Side-chain swaps in a minibinder against a GIY-YIG domain-containing protein

The target is a GIY-YIG domain-containing protein from Methanosphaera.

Target sequence: MNYTDSDTIDLIKGTHISHELYKDIQFIHDRSTNFYQVICTKHDNTQCNLYIGYDGSTARRTYNRIIASADEEL

Starting binder sequence: MSLMEQLDALNDQANSAHAEAKRTVRRVKRLEAQGPMTPELMMNMARLRRLDRRLESLMAQIHAVEAEMEAQ

All structures and binding effects described here are predicted by computation, and none is measured in a laboratory.

What does p.Leu48Ser do in the binder's second helix, where leucine only grazes target Tyr54? It is predicted to strengthen binding, and this design becomes the parent sequence, on which further swaps are made. Ser48 has no lasting target contact, while binder Arg26 gains a salt bridge to target Asp30. The local contacts do not explain the improvement.

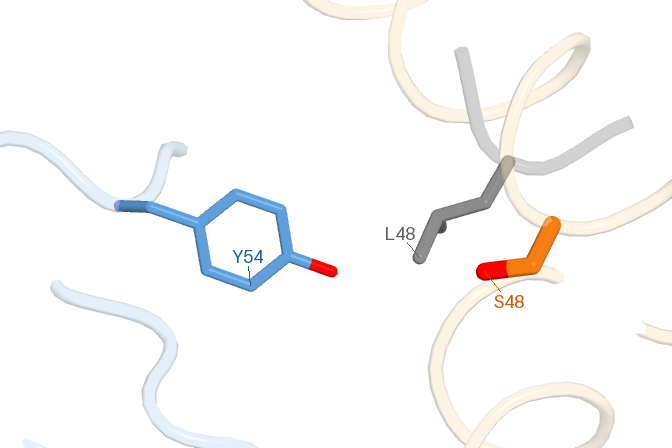
The p.Leu48Ser swap beside target Tyr54, with the old side chain gray, the new one orange and target residues blue. In every panel, a dashed line is a polar contact in that particular model; the description keeps to bonds found in a majority of the models.

What about p.Met59Ser, replacing a second-helix methionine that rests against target Tyr51 and Ile52? The swap is predicted to weaken binding greatly. Serine still meets Tyr51 and hydrogen-bonds to the Ile52 backbone, but no longer packs against Ile52. A small polar group probably cannot replace methionine's long nonpolar surface.

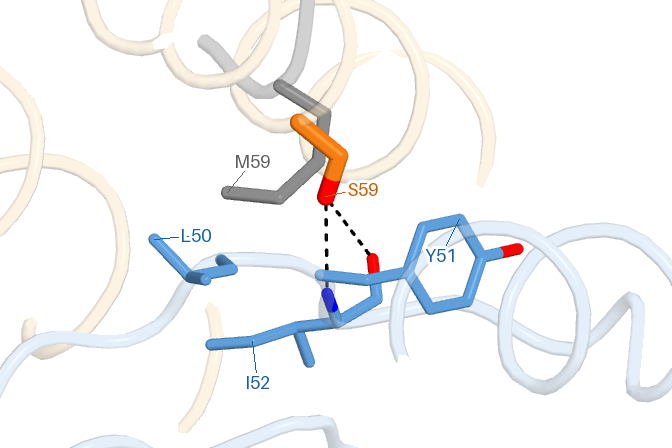
The p.Met59Ser swap with target Leu50, Tyr51 and Ile52.

How do p.Leu7Phe, p.Asn11Trp and p.Asn15Ser fare together in the first helix? Binder Leu7 and Asn11 touch target Cys48, both asparagines hydrogen-bond to target Asn49, and Asn11 also bonds to the target backbone at Gln47 and Asn49. Predicted binding weakens sharply, and the binder cannot be placed reliably. Losing the asparagines' bonds is a plausible cause, though no swap is isolated.

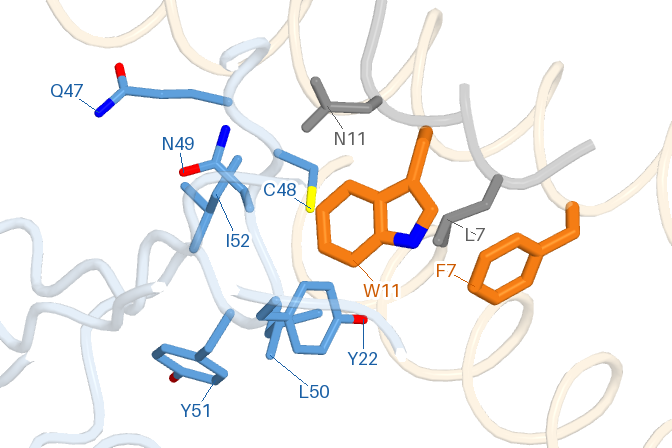
The p.Asn11Trp and p.Leu7Phe swaps near target Cys48, Asn49 and Leu50.

What follows from p.Asn11Gln, p.Met59Thr and p.Glu66Trp? Besides the bonding Asn11 and the packing Met59, this changes second-helix Glu66, which forms a salt bridge with target Arg65, hydrogen-bonds to target Tyr22 and touches target Leu50. The combination is predicted to weaken binding severely. Gln11 keeps only target Cys48 and Thr59 only target Tyr51, while Trp66 lies against target His19, Leu21, Arg65 and Ile66. The ring's packing apparently cannot offset the combined losses.

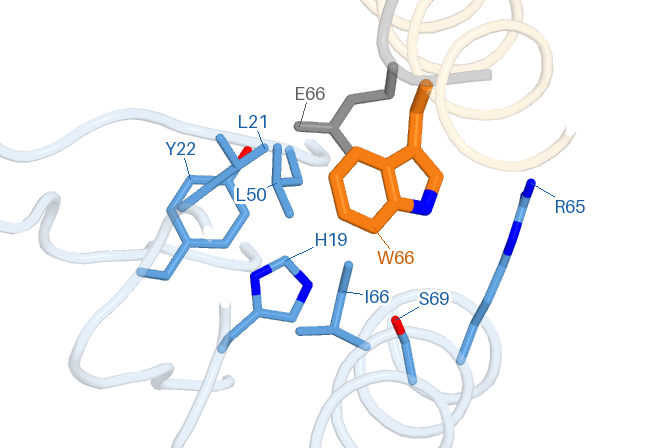
The p.Glu66Trp swap among target His19, Leu21, Tyr22, Arg65 and Ile66.

And p.Asn11Thr alone, at the asparagine that engages target Gln47, Cys48 and Asn49? This is predicted to weaken binding by a wide margin. Threonine merely brushes those residues, suggesting that its short, branched side chain cannot reach the amide's hydrogen-bond partners.

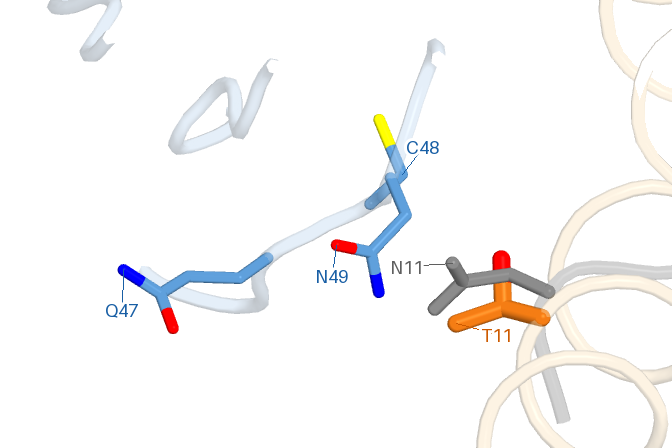
The p.Asn11Thr swap with target Gln47, Cys48 and Asn49.

What happens with p.Met4Glu, p.Asn15Met and p.Leu55Gly? In the first helix, Met4 leans on target Lys42 and Asn15 bonds to target Asn49; in the second, Leu55 covers target Phe35 and Ile52. The design is predicted to weaken binding greatly and yields no dependable bound structure. Glycine may strip away packing and loosen the helix, but the other swaps could also contribute.

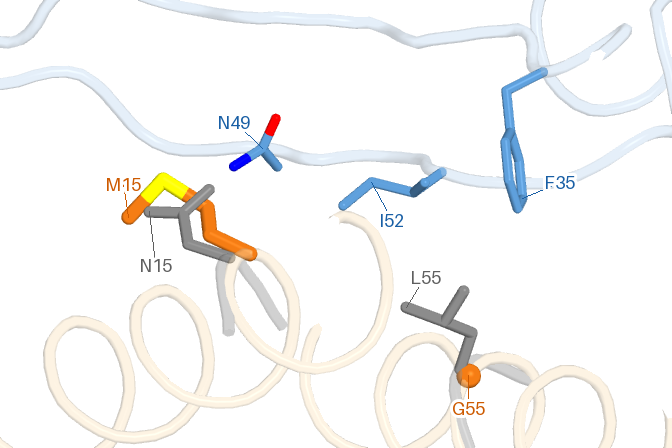
The p.Asn15Met and p.Leu55Gly swaps overlaid on the parent's pose, with target Phe35, Asn49 and Ile52.

How does the binder respond to p.Met4Tyr, p.Asn11Tyr and p.Leu55Tyr? The old residues meet the target at Lys42, at Gln47 to Asn49, and at Phe35 and Ile52, respectively. Modelled binding weakens drastically, leaving the binder's placement uncertain. The rings may be too bulky for these sites, although their effects cannot be separated.

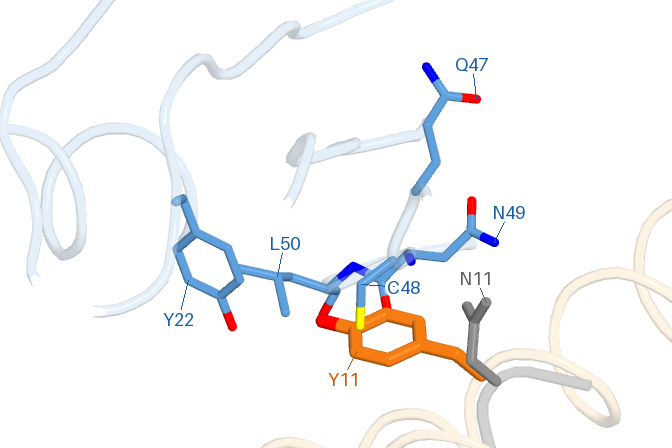
The p.Asn11Tyr swap overlaid on the parent's pose, with target Tyr22 and Gln47 to Leu50.

What does p.Glu66Lys do to the binder's contacts with target Tyr22, Leu50 and Arg65? The charge reversal is predicted to weaken binding greatly. Lysine keeps the Tyr22 hydrogen bond and the Leu50 contact but loses the salt bridge, so a negative charge facing Arg65 seems to be what matters.

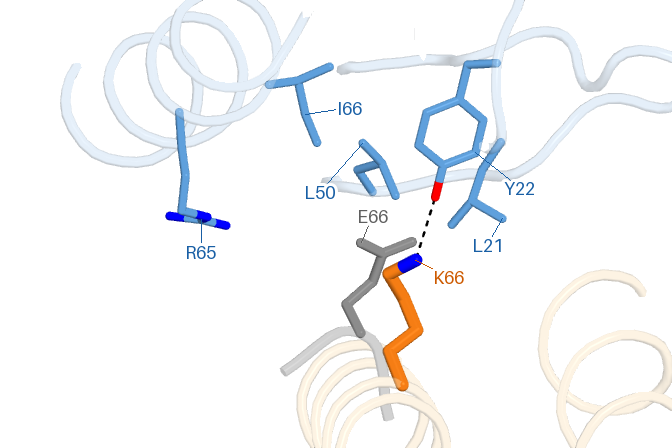
The p.Glu66Lys swap with target Tyr22, Leu50 and Arg65.

What comes of p.Ala14Gly, p.Glu66Ile and p.Glu70Leu? Binder Glu66 pairs with target Arg65, which binder Glu70 only skims, and first-helix Ala14 grazes target Ile52. Together the swaps are predicted to weaken binding. Ile66 settles against target Leu21, while Gly14 and Leu70 make only faint contacts. The missing salt bridge is again a likely contributor, perhaps alongside glycine's flexibility.

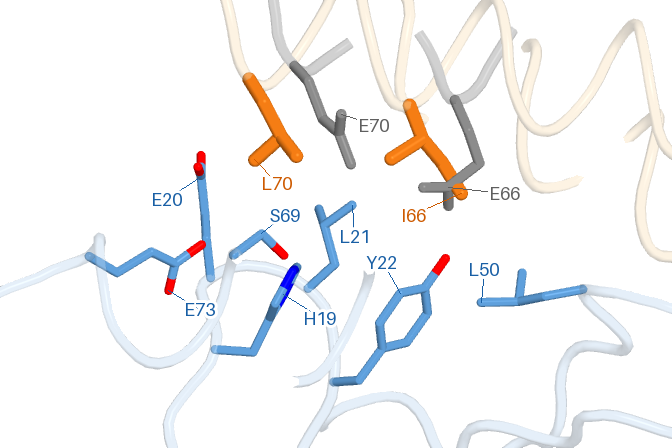
The p.Glu66Ile and p.Glu70Leu swaps near target His19, Glu20, Leu21 and Tyr22.

How about p.Asn11Asp, p.Asn15Leu and p.Met59Leu, where the asparagines bond to target Asn49 and the methionine covers target Tyr51 and Ile52? A large weakening of binding is predicted, with no trustworthy arrangement of the complex. Neither aspartate nor leucine donates side-chain hydrogen bonds as asparagine does, which may explain part of it.

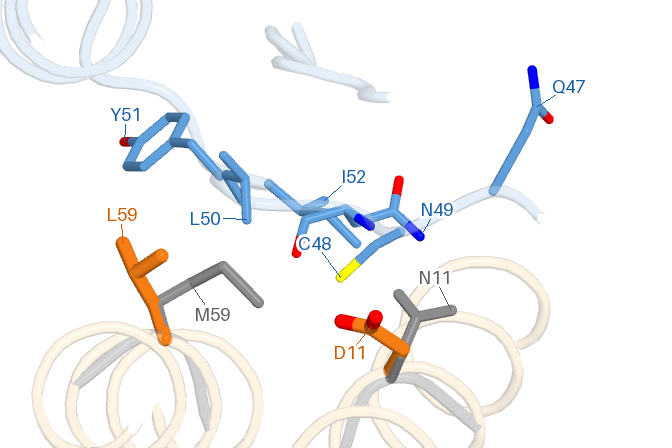
The p.Met59Leu and p.Asn11Asp swaps overlaid on the parent's pose, with target Gln47 to Ile52.

What is the effect of p.Asn11Gln, p.Gln34Ala and p.Ile62Val? Binder Asn11 bonds to target Gln47 and Asn49, first-helix Gln34 has no steady partner, and second-helix Ile62 sits against target Leu50. Predicted binding is about unchanged, and the parent sequence stays. Here Gln11 touches target Cys48 and hydrogen-bonds to Asn49, backbone included, so the longer amide can apparently stand in. Val62 only skims Asn49 and Leu50, and Ala34 remains unengaged.

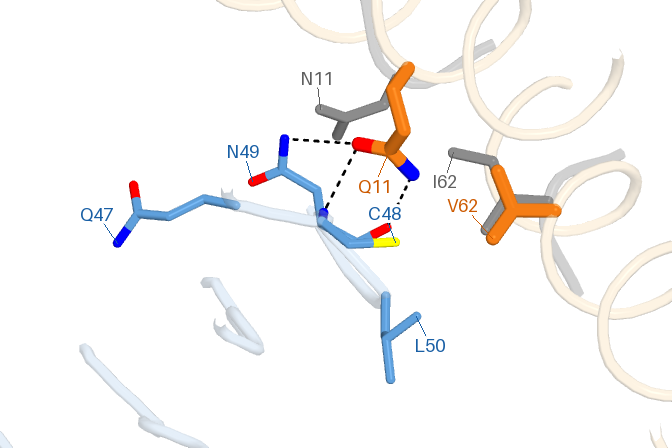
The p.Asn11Gln and p.Ile62Val swaps with target Gln47 to Leu50.

Where do p.Ala21Phe, p.Arg26Leu and p.Glu66Lys lead? First-helix Ala21 nestles against target Phe35, while binder Arg26 and Glu66 form salt bridges with target Asp30 and Arg65, respectively. The set is predicted to weaken binding severely, and no reliable pose emerges. The charge reversal is already costly alone, and a ring in alanine's place may add crowding.

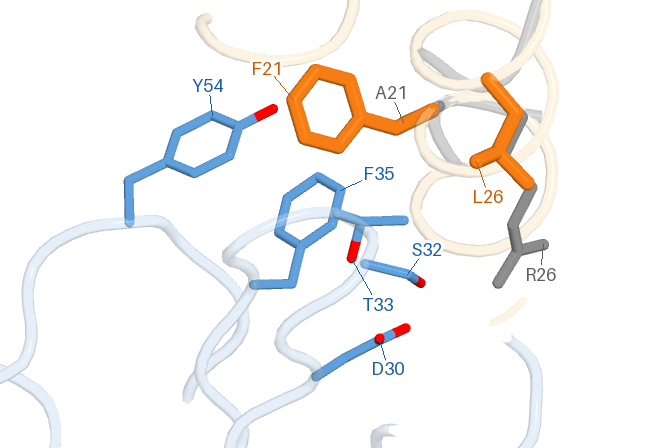
The p.Arg26Leu and p.Ala21Phe swaps overlaid on the parent's pose, with target Asp30, Ser32, Thr33 and Phe35.

What if p.Lys22His replaces the first-helix lysine lying across target Thr33 and Phe35? This single swap is predicted to weaken binding greatly. The complex is too uncertain to show new contacts, but a short, rigid ring may fail to follow the surface as lysine's flexible chain does.

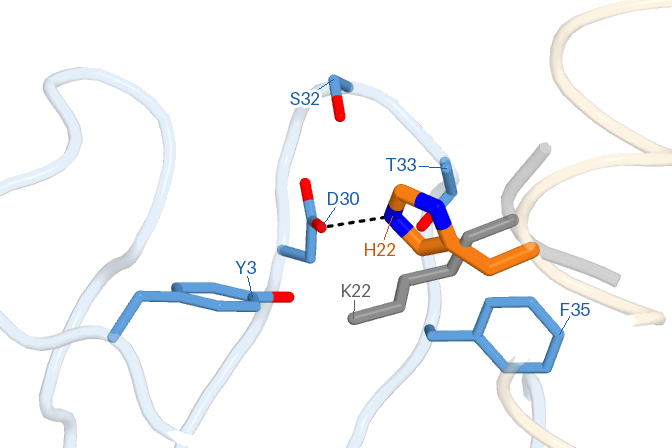
The p.Lys22His swap near target Asp30, Thr33 and Phe35.

How does p.His18Met fare, at a first-helix histidine that touches target Phe35, Gln37 and Ile52? It is predicted to weaken binding. Methionine holds Gln37 and Ile52 but loses Phe35. That loss probably outweighs the polar contacts gained elsewhere, including a salt bridge from binder Lys22 to target Asp30.

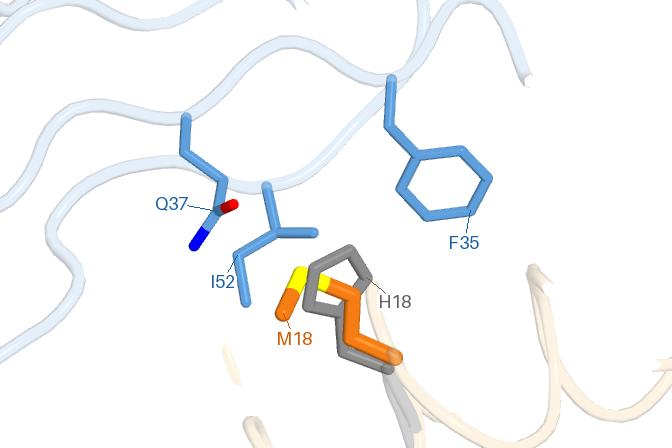
The p.His18Met swap with target Phe35, Gln37 and Ile52.

What does p.Ile62Gln do where isoleucine meets target Leu50? Computed binding weakens sharply. Glutamine hydrogen-bonds to the backbone of target Asn49, but binder Asn11 loses a bond to that residue and binder Leu7 leaves target Cys48. Since valine is tolerated with little contact, the trouble may be a longer, polar group disturbing its neighbors.

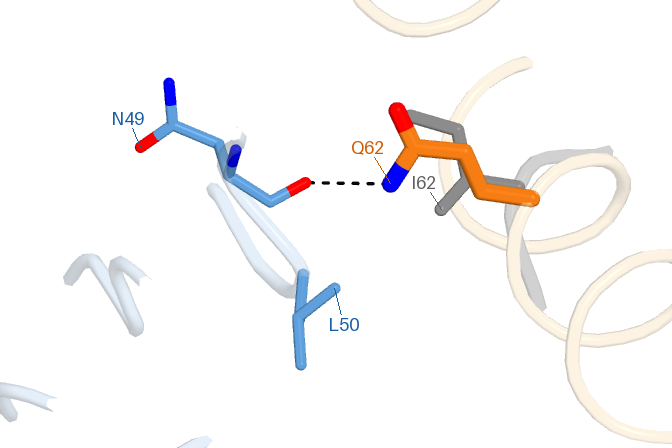
The p.Ile62Gln swap with target Asn49 and Leu50.

What results from p.Leu7Phe, p.Arg26Leu and p.Ile62Val? The old leucine touches target Cys48, the arginine pairs with target Asp30, and the isoleucine meets target Leu50. The design is predicted to strengthen binding and becomes the parent sequence. Phe7 spans Cys48 and Leu50, Leu26 rests on target Ser32 and Thr33, and Val62 makes only light contact. Added nonpolar packing may outweigh the lost salt bridge and the loss of some of binder Asn11's hydrogen bonds, but no single swap can take the credit.

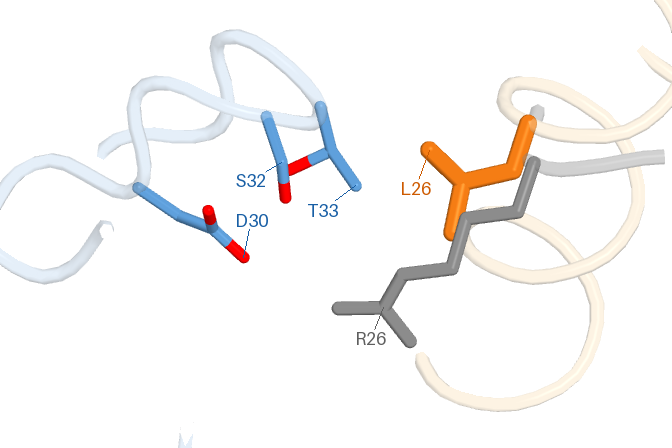
The p.Arg26Leu swap with target Asp30, Ser32 and Thr33.

What about p.His63Lys, at a second-helix histidine that hydrogen-bonds to target Arg65? Binding is predicted to stay much the same, and the swap is not kept. Lysine hardly reaches Arg65, while binder Val62 gains contact with target Leu50. The histidine's bond may be minor, or its loss may be offset.

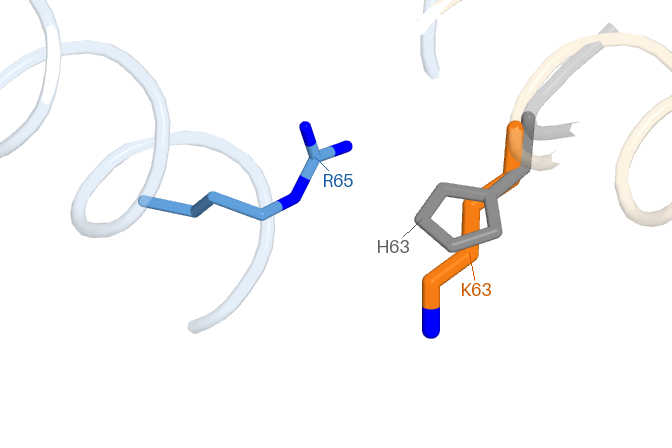
The p.His63Lys swap beside target Arg65.

How does p.His18Leu compare with histidine against target Phe35, Gln37 and Ile52? Predicted binding holds about level, so the parent sequence stands. Leucine preserves all of these contacts, including the one with Phe35 that methionine loses. The position seems to depend on shape and packing more than on histidine's polarity.

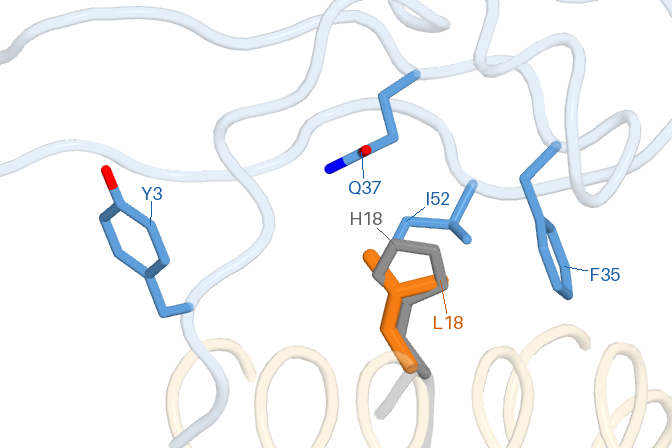
The p.His18Leu swap with target Tyr3, Phe35, Gln37 and Ile52.

Which design ranks highest overall? It carries p.Leu7Phe, p.Arg26Leu, p.Leu48Ser and p.Ile62Val, which together are predicted to strengthen binding greatly over the start.

Final binder sequence: MSLMEQFDALNDQANSAHAEAKRTVLRVKRLEAQGPMTPELMMNMARSRRLDRRLESLMAQVHAVEAEMEAQ

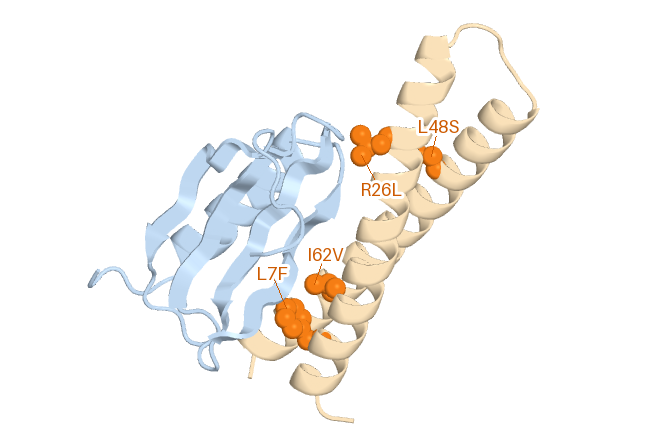
The whole final complex, with the target pale blue, the binder pale orange and side chains that differ from the start as orange spheres.

What does this target want from a binder? The predictions favor nonpolar packing across its strands, supported by well-placed polar groups. Around target Phe35, Tyr51 and Ile52, they favor binder Met59, Lys22 and histidine or leucine at 18; Ala21 and Leu55 also pack there, though they are varied only in combinations. Facing target Asn49, they favor amides: asparagine, or in some settings glutamine, at binder position 11, and probably asparagine at 15. Opposite target Arg65, they favor the negative charge of binder Glu66. Binder Phe7, Leu26 and Val62 are favored as a set, and serine is preferred to leucine at 48.

On the binder, the predictions argue against serine at 59, threonine at 11, histidine at 22, methionine at 18, glutamine at 62 and a positive charge at 66. Designs with a large aromatic ring at 11 also fare poorly in the models, though always alongside other swaps.